# Design review: a minibinder for a Weissella ABM domain protein

The target was an ABM domain-containing protein from Weissella, possibly a single domain of it.

Target sequence: MPEYLHTTFGSKEVLTAIRNQHLNQHLLLTVDDADPYRYQLIEKTSDSDSVFTTPTSYEILSEQGETAELRGWLNFHFITVPEQGRANFIRRWNAFQERDFTGVAGFISSYLLQRVDEPQQLAVLTTWTMKDFWLVWQADNQSPLKDYQTEGNRYGLRDAQYSFVAFAKQDLK

Starting 69-residue minibinder: SLNEMLNAEEIKEIIRRLARQKGYTEDEVEAIAAIYDQAAGPKRTFKKRFVKMAADHVMDELEELKADQ

Folding the sequences together gives this model.
């Protein structure tokens, strides 16, 4: 059964209100590490229809780790892979994902994602207890993405990092 | 030793102790522990050497929450 990540962007106030309307769905509220006014709310679900009005939606092609709930600090890498070569990219990432996160401190989960409406647009998402664990891991490890870092950036490699947002009133838990 | 693997409860108890040493109230200490739980989940283990880094991060998150009020 396919699973999806649906995302939507907005203000903290709007996205908090949406999360409060859907408490049973464990929506993850995050903020862009590069832009403190840009919030993202993320849903992981088997439902191809999102609770969000205007989602950006991904099919989860593969996953590894603690994937029952989405949590933590999020590290996205977006990549555009033409139909030619796409299966090879997917195979290489899946092999890496299956092997290379076992026992890694602070690692939570990994996902290979494909845009539902634009199948050439892929993403890899790794999640970490905190960014600092990823920084330690990154210093000593290389992923298959290194082979897609070309002069001129022909695969459109771009990253985005989001920090989870703890709700201000811990007594709501 | 700093290479000792800690379970989730051991990590959280050290985080509480570090927060108390910084002068946080008991309500704030439990808020810090709750923020850690949101990030890590109930089964997270890692080596003791990382616990101060994790604690510092979560205390900073509490301070950001307070400033946002």
């Amino acid at each position: 059964m396919p699973e999806y990540l649906h995302t939507t962007f907005g203000s903290k106030e709007v996205l908090t209100a949406i999360r409060n309307q859907h408490l049973n769905q464990h929506l993850l509220l995050t903020v862009d590490d590069a832009d403190p006014y840009r919030y993202q709310l993320i849903e992981k679900t088997s439902d191809s229809d999102s609770v969000f009005t205007t989602p950006t939606s991904y099919e989860i092609l593969s996953e590894q780790g603690e994937t029952a709930e989405l949590r933590g600090w999020l590290n996205f890498h977006f990549i555009t892979v033409p139909e030619q070569g796409r299966a090879n990219f997917i195979r290489r990432w899946n092999a890496f994902q299956e092997r290379d996160f076992t026992g890694v401190a602070g690692f939570i989960s990994s996902y290979l994602l494909q845009r539902v409406d634009e199948p050439q647009q892929l993403a890899v998402l790794t999640t970490w207890t905190m960014k600092d664990f990823w920084l330690v891991w990154q210093a000593d490890n290389q992923s298959p993405l290194k082979d897609y870092q070309t002069e001129g950036n022909r695969y459109g490699l771009r990253d985005a990092q989001y920090s989870f947002v703890a709700f201000a009133k811990q007594d709501l838990k | 030793s700093l290479n000792e693997m800690l379970n989730a409860e051991e990590i959280k108890e050290i985080i509480r102790r570090l927060a108390r040493q910084k002068g946080y109230t008991e309500d704030e200490v439990e808020a810090i522990a709750a923020i850690y739980d949101q990030a890590a989940g109930p089964k997270r283990t890692f080596k003791k050497r990382f616990v101060k880094m994790a604690a510092d991060h979560v205390m900073d998150e509490l301070e950001e929450l307070k400033a946002d009020q």

The site on the target included a largely nonpolar patch around Met130 and Phe133, a stretch running from Phe164 toward the C-terminus, and charged residues such as Lys12, Glu66 and Arg71. The binder met it with helices 2 and 3 and the loop between them.

All structures and outcomes here were computed, not measured. Each mutant was built on, and compared with, the best design so far, called the reference.

## 1. H57L

His57, in binder helix 3, rested against target Met130. With leucine there, the mutant ranked lower. It could not be placed reliably on the target, so any need for histidine's flat, polar ring remained a guess.

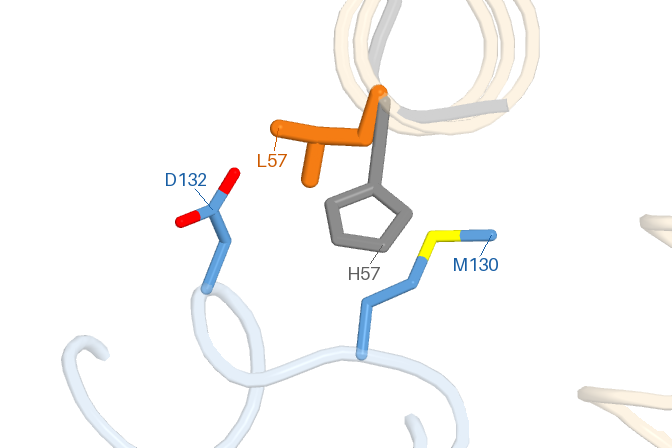
H57L, laid onto the earlier design's pose, with the old side chain in gray, the new one in orange and target Met130 and Asp132 in blue. Throughout, dashed lines are the polar contacts of just the one model drawn; the description keeps to bonds found in a majority of the models.

## 2. A39K

Lysine replaced Ala39 of binder helix 2, which touched target Phe164. The calculation disfavored the mutation and gave no dependable binding arrangement. A long, charged side chain probably fitted poorly where a methyl group had met an aromatic ring.

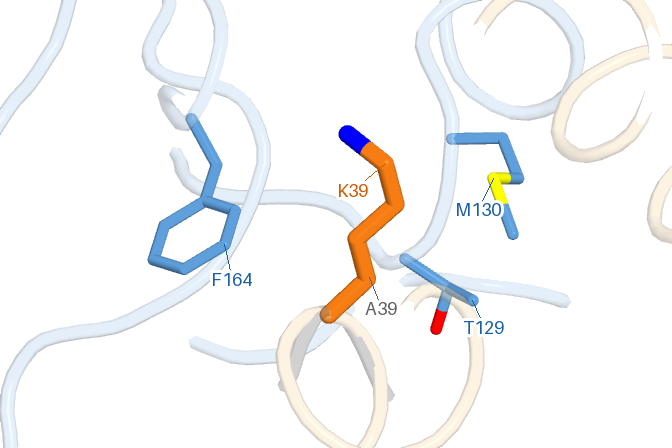
A39K beside target Thr129, Met130 and Phe164.

## 3. M53Q

Met53, in binder helix 3, lay against target Asp132 and Phe133. Changing it to the similarly sized but polar glutamine was expected to hurt. The modelled complex was too uncertain to show why, and the starting design remained the reference.

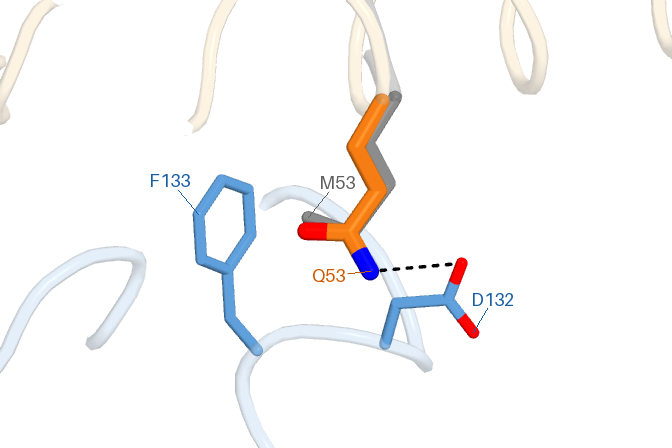
M53Q with target Asp132 and Phe133.

## 4. A34D

Ala34, in binder helix 2, had no consistent partner on the target. The aspartate mutant came out ahead in the prediction and became the reference. Asp34 only grazed target Lys169, so the benefit may have come from a loose attraction between opposite charges.

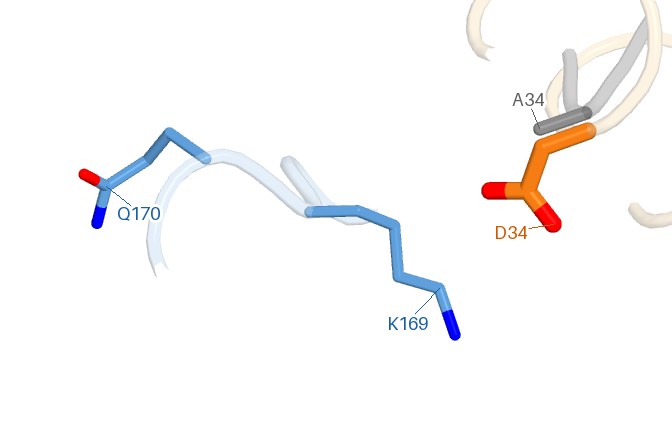
A34D near target Lys169 and Gln170.

## 5. A54I

Ala54, in binder helix 3, contacted target Met130 and was enlarged to isoleucine. This mutant ranked far higher and became the reference, retaining A34D.

Ile54 reached both Met130 and Phe133 of the target, suggesting that its branched side chain filled nonpolar space that alanine had left empty. Binder Phe46 gained contacts with target Gly106 and Thr129, as did binder Met53 with target Met130. In exchange, binder Tyr36 left Met130, and binder Arg44 lost its hydrogen bond to Thr129.

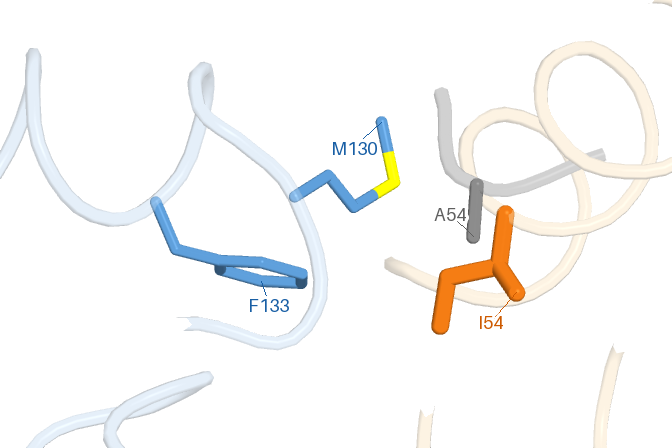
A54I with target Met130 and Phe133.

## 6. F46Y

Phe46, in the binder's loop, sat against target Gly106, Thr129 and Phe133. Tyrosine added just a hydroxyl group, and was predicted to be highly damaging. Tyr46 hydrogen-bonded to Thr129 and still touched Phe133, but lost Gly106. The new bond probably could not offset the cost of fitting a polar group into a snug site.

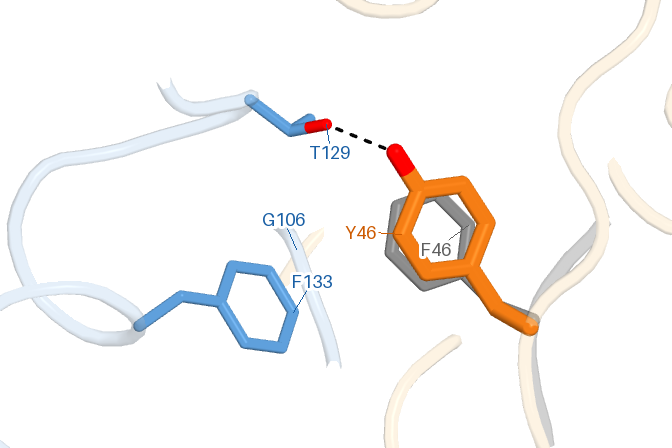
F46Y among target Gly106, Thr129 and Phe133.

## 7. F50D

Aspartate replaced Phe50 of binder helix 3, whose ring touched target Ala105 and Phe133. The ranking hardly moved, and the mutation was not kept. Asp50 still contacted Phe133, which suggested that the ring and its reach to Ala105 were dispensable.

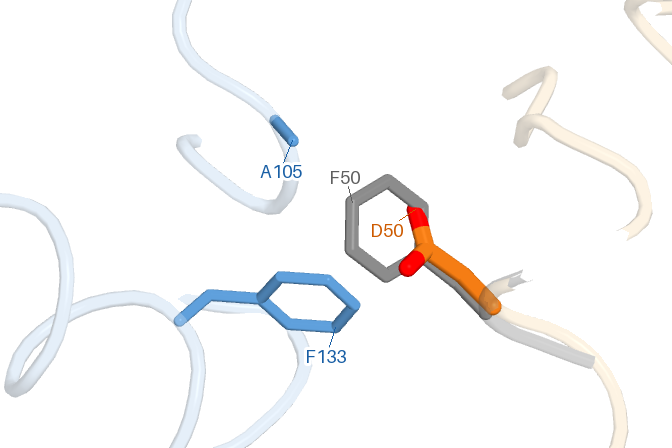
F50D beside target Ala105 and Phe133.

## 8. M53E

Binder Met53, now touching target Met130, Asp132 and Phe133, was changed to glutamate. The mutation was predicted to be tolerated, without improving on the reference. Glu53 kept the Met130 contact and sat near the likewise negative Asp132. Ile54, absent when glutamine was tried, may have made this position less important, though that was not tested directly.

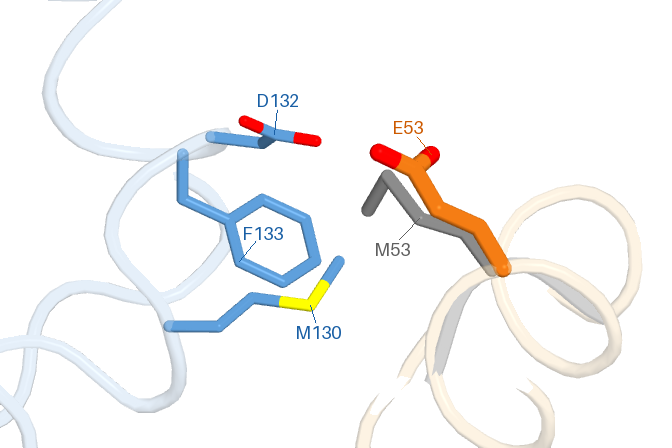
M53E with target Met130, Asp132 and Phe133.

## 9. I54Y

Binder Ile54, which bridged target Met130 and Phe133, was changed to tyrosine. The mutant came out far behind in the prediction. Tyr54 touched target Thr129 and Met130 but not Phe133. Among other shifts, binder Phe46 lost target Gly106, and binder Leu65 traded target Ala166 for Leu172. The position appeared to suit more bulk than alanine offered, but not a long aromatic side chain with a polar tip.

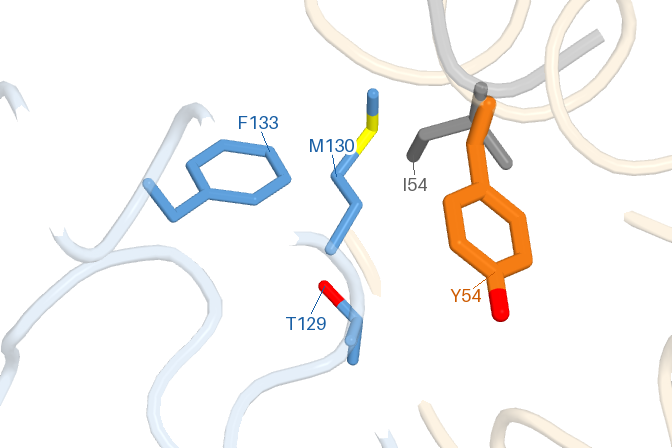
I54Y among target Thr129, Met130 and Phe133.

## 10. D27N

Asp27, in binder helix 2, lightly brushed target Gln170 and Leu172. Removing its charge with asparagine left the prediction about level, and the reference stood. Asn27 made only faint contact with target Gln170 and Asp171, consistent with a peripheral position.

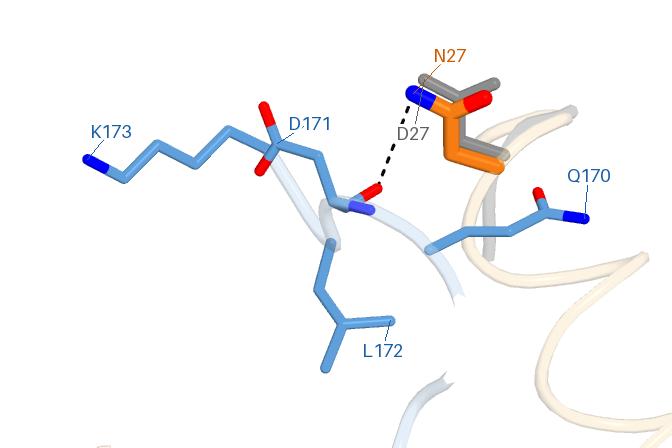
D27N near target Gln170, Asp171, Leu172 and Lys173.

## 11. G41Y

Gly41, in the binder's loop, was just within reach of target Arg71. Tyrosine there was strongly disfavored by the calculation. The ring lay against target Glu66 and Arg71, but binder Phe46 lost target Gly106 and binder Leu65 lost target Ala168. The loop may have needed glycine's small size or backbone freedom to seat the rest of the binder.

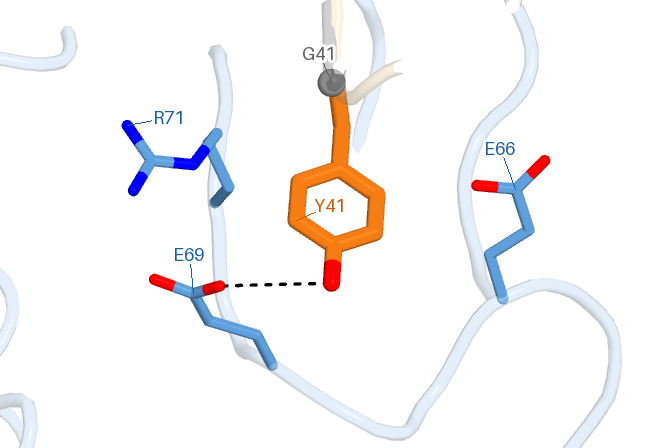
G41Y with target Glu66, Glu69 and Arg71.

## 12. Q38F

Gln38, in binder helix 2, touched target Phe164, Ala166 and Phe167, hydrogen-bonded to the Phe167 backbone, and bonded through its own backbone to target Arg71. The phenylalanine mutant ranked far lower. Phe38 still met both aromatic residues, but the hydrogen bonds and the Ala166 contact were gone. Nonpolar bulk apparently could not replace an amide paired with the target's backbone.

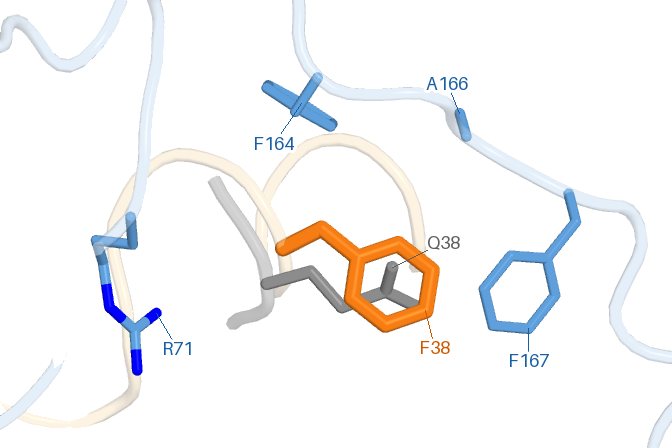
Q38F among target Arg71, Phe164, Ala166 and Phe167.

## 13. M53A

Binder Met53, lying across target Met130, Asp132 and Phe133, was trimmed to alanine. The mutant ranked alongside the reference and was not carried forward. Ala53 scarcely reached Met130, while binder Ala40 picked up target Thr129. Methionine seemed to contribute little in this background.

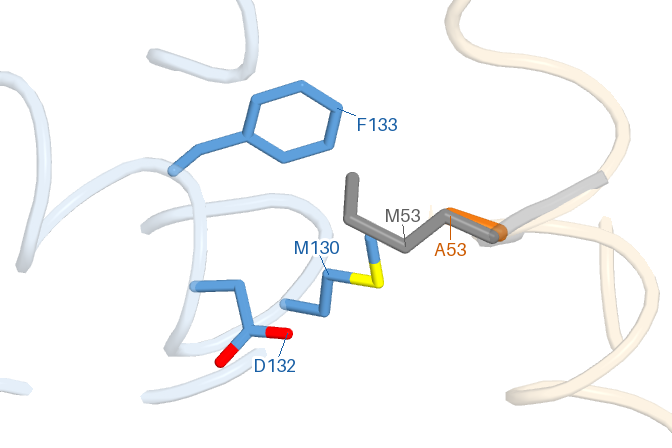
M53A beside target Met130, Asp132 and Phe133.

## 14. D27E

Binder Asp27, at the fringe of target Gln170 and Leu172, was lengthened to glutamate. This was expected neither to help nor to hurt, and aspartate stayed. Glu27 only skimmed those residues and target Asp171, so length appeared to matter as little as charge.

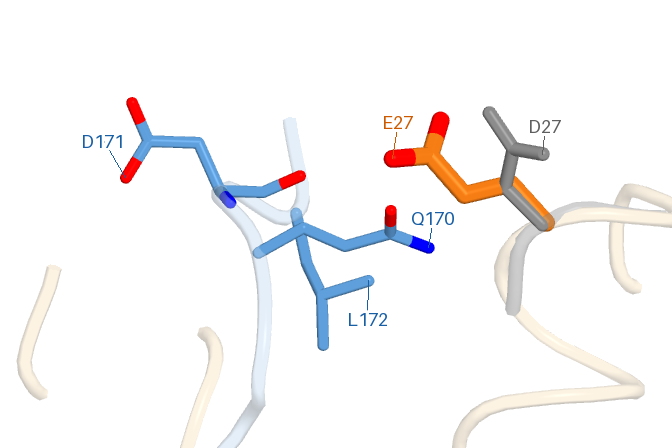
D27E near target Gln170, Asp171 and Leu172.

## 15. L2E

Leu2, in the binder's N-terminal loop, made no lasting contact with the target. Glutamate was predicted to be tolerated there, leaving the reference unchanged. Glu2 found no partner either, which probably explained the indifference.

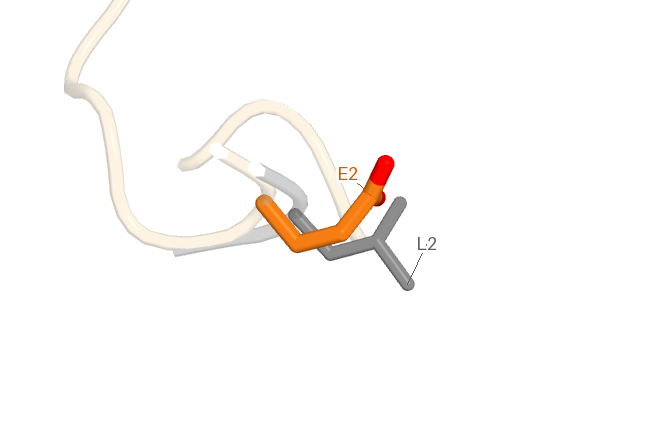
L2E, with no target residue close enough to be drawn.

## 16. L65K

Lysine replaced Leu65 of binder helix 3, which lay along target Ala166, Phe167 and Ala168. The mutation was predicted to be severely damaging. Lys65 had no stable target contact, and the binder shifted. Its Ile35 left target Ala166, its Asp37 and Gln38 lost their backbone hydrogen bonds to target Arg71, and its Arg44 approached that same positive residue. The charge likely dislodged a hydrophobic anchor.

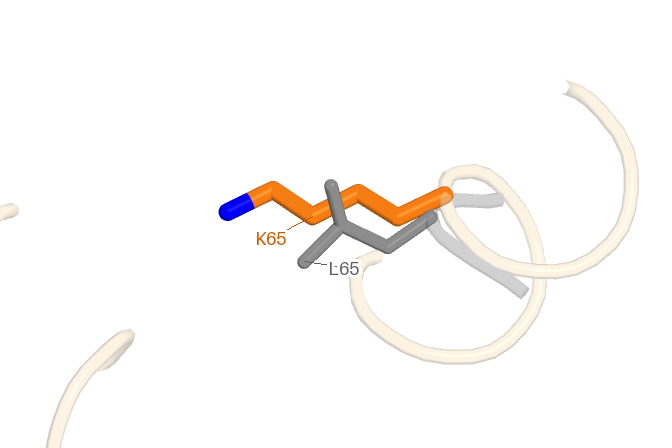
L65K, with the old binder laid onto the new pose and no target residue near enough to be drawn.

## 17. E61K

Glu61, in binder helix 3, made glancing contact with target Phe164 and Ala166. Reversing its charge with lysine was predicted to be advantageous, and the mutant became the reference.

Lys61 lay against Phe164 and hydrogen-bonded to its backbone. Lysine can donate a hydrogen bond to a carbonyl whereas glutamate cannot, which plausibly explained the gain. Binder Ile35 and Ala40 also picked up target Phe164 and Thr129, respectively, while binder Gln38 let go of target Arg71 and Ala166.

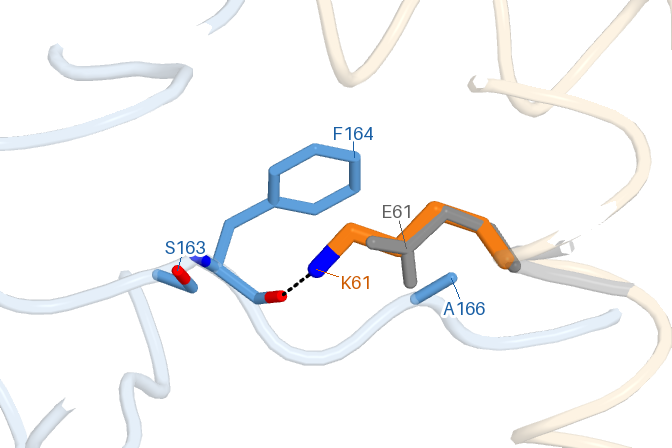
E61K with target Ser163, Phe164 and Ala166.

## 18. R44T

Arg44, in the binder's loop, formed a salt bridge with target Glu66, hydrogen-bonded to the backbone of target Phe107 and touched target Ile108. The threonine mutant came out about even in the prediction and was not adopted. Thr44 kept none of these contacts. A new main-chain hydrogen bond between binder Gln38 and target Gly72 may have compensated, but the contacts did not fully explain the result.

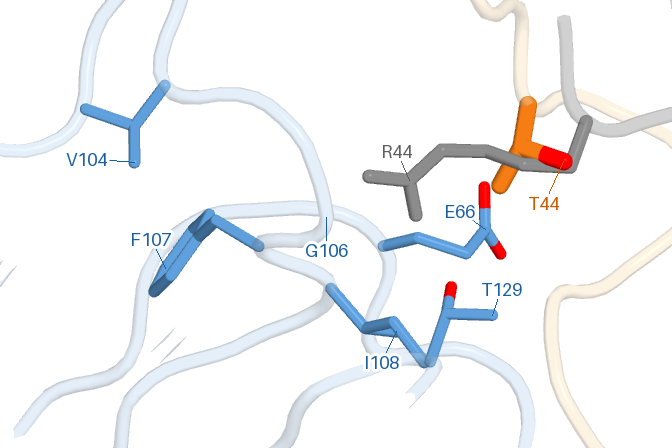
R44T near target Glu66, Phe107 and Ile108.

## The best design and what the predictions favored

The best design carried A34D, A54I and E61K. It ranked far above the start, with a confidently predicted interface.

Final sequence: SLNEMLNAEEIKEIIRRLARQKGYTEDEVEAIADIYDQAAGPKRTFKKRFVKMIADHVMDKLEELKADQ

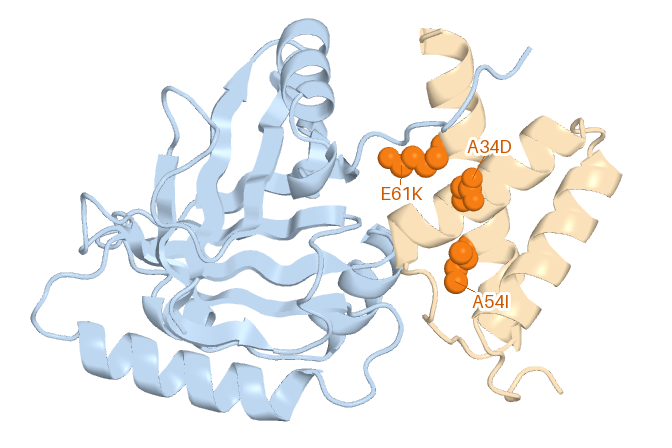
The whole final complex, with the target in pale blue, the binder in pale orange and the side chains that differ from the start as orange spheres.

The predictions favored a binder anchored on two patches. Around target Met130 and Phe133, they preferred a medium-sized aliphatic residue, isoleucine, at binder position 54, phenylalanine at 46 and histidine at 57. Along target Phe164 to Ala168, they preferred a small alanine at binder position 39, a hydrophobic leucine at 65, and side chains able to hydrogen-bond to the target's backbone, glutamine at 38 and lysine at 61. Glycine at binder position 41 and aspartate at 34 were also favored.

Binder positions 2, 27, 44 and 50 tolerated the individual mutations tried, as did 53 once Asp34 and Ile54 were present. The calculation disfavored lysine at 39 or 65, leucine at 57, phenylalanine at 38, and tyrosine at 41, 46 or 54, even where the tyrosine made new contacts.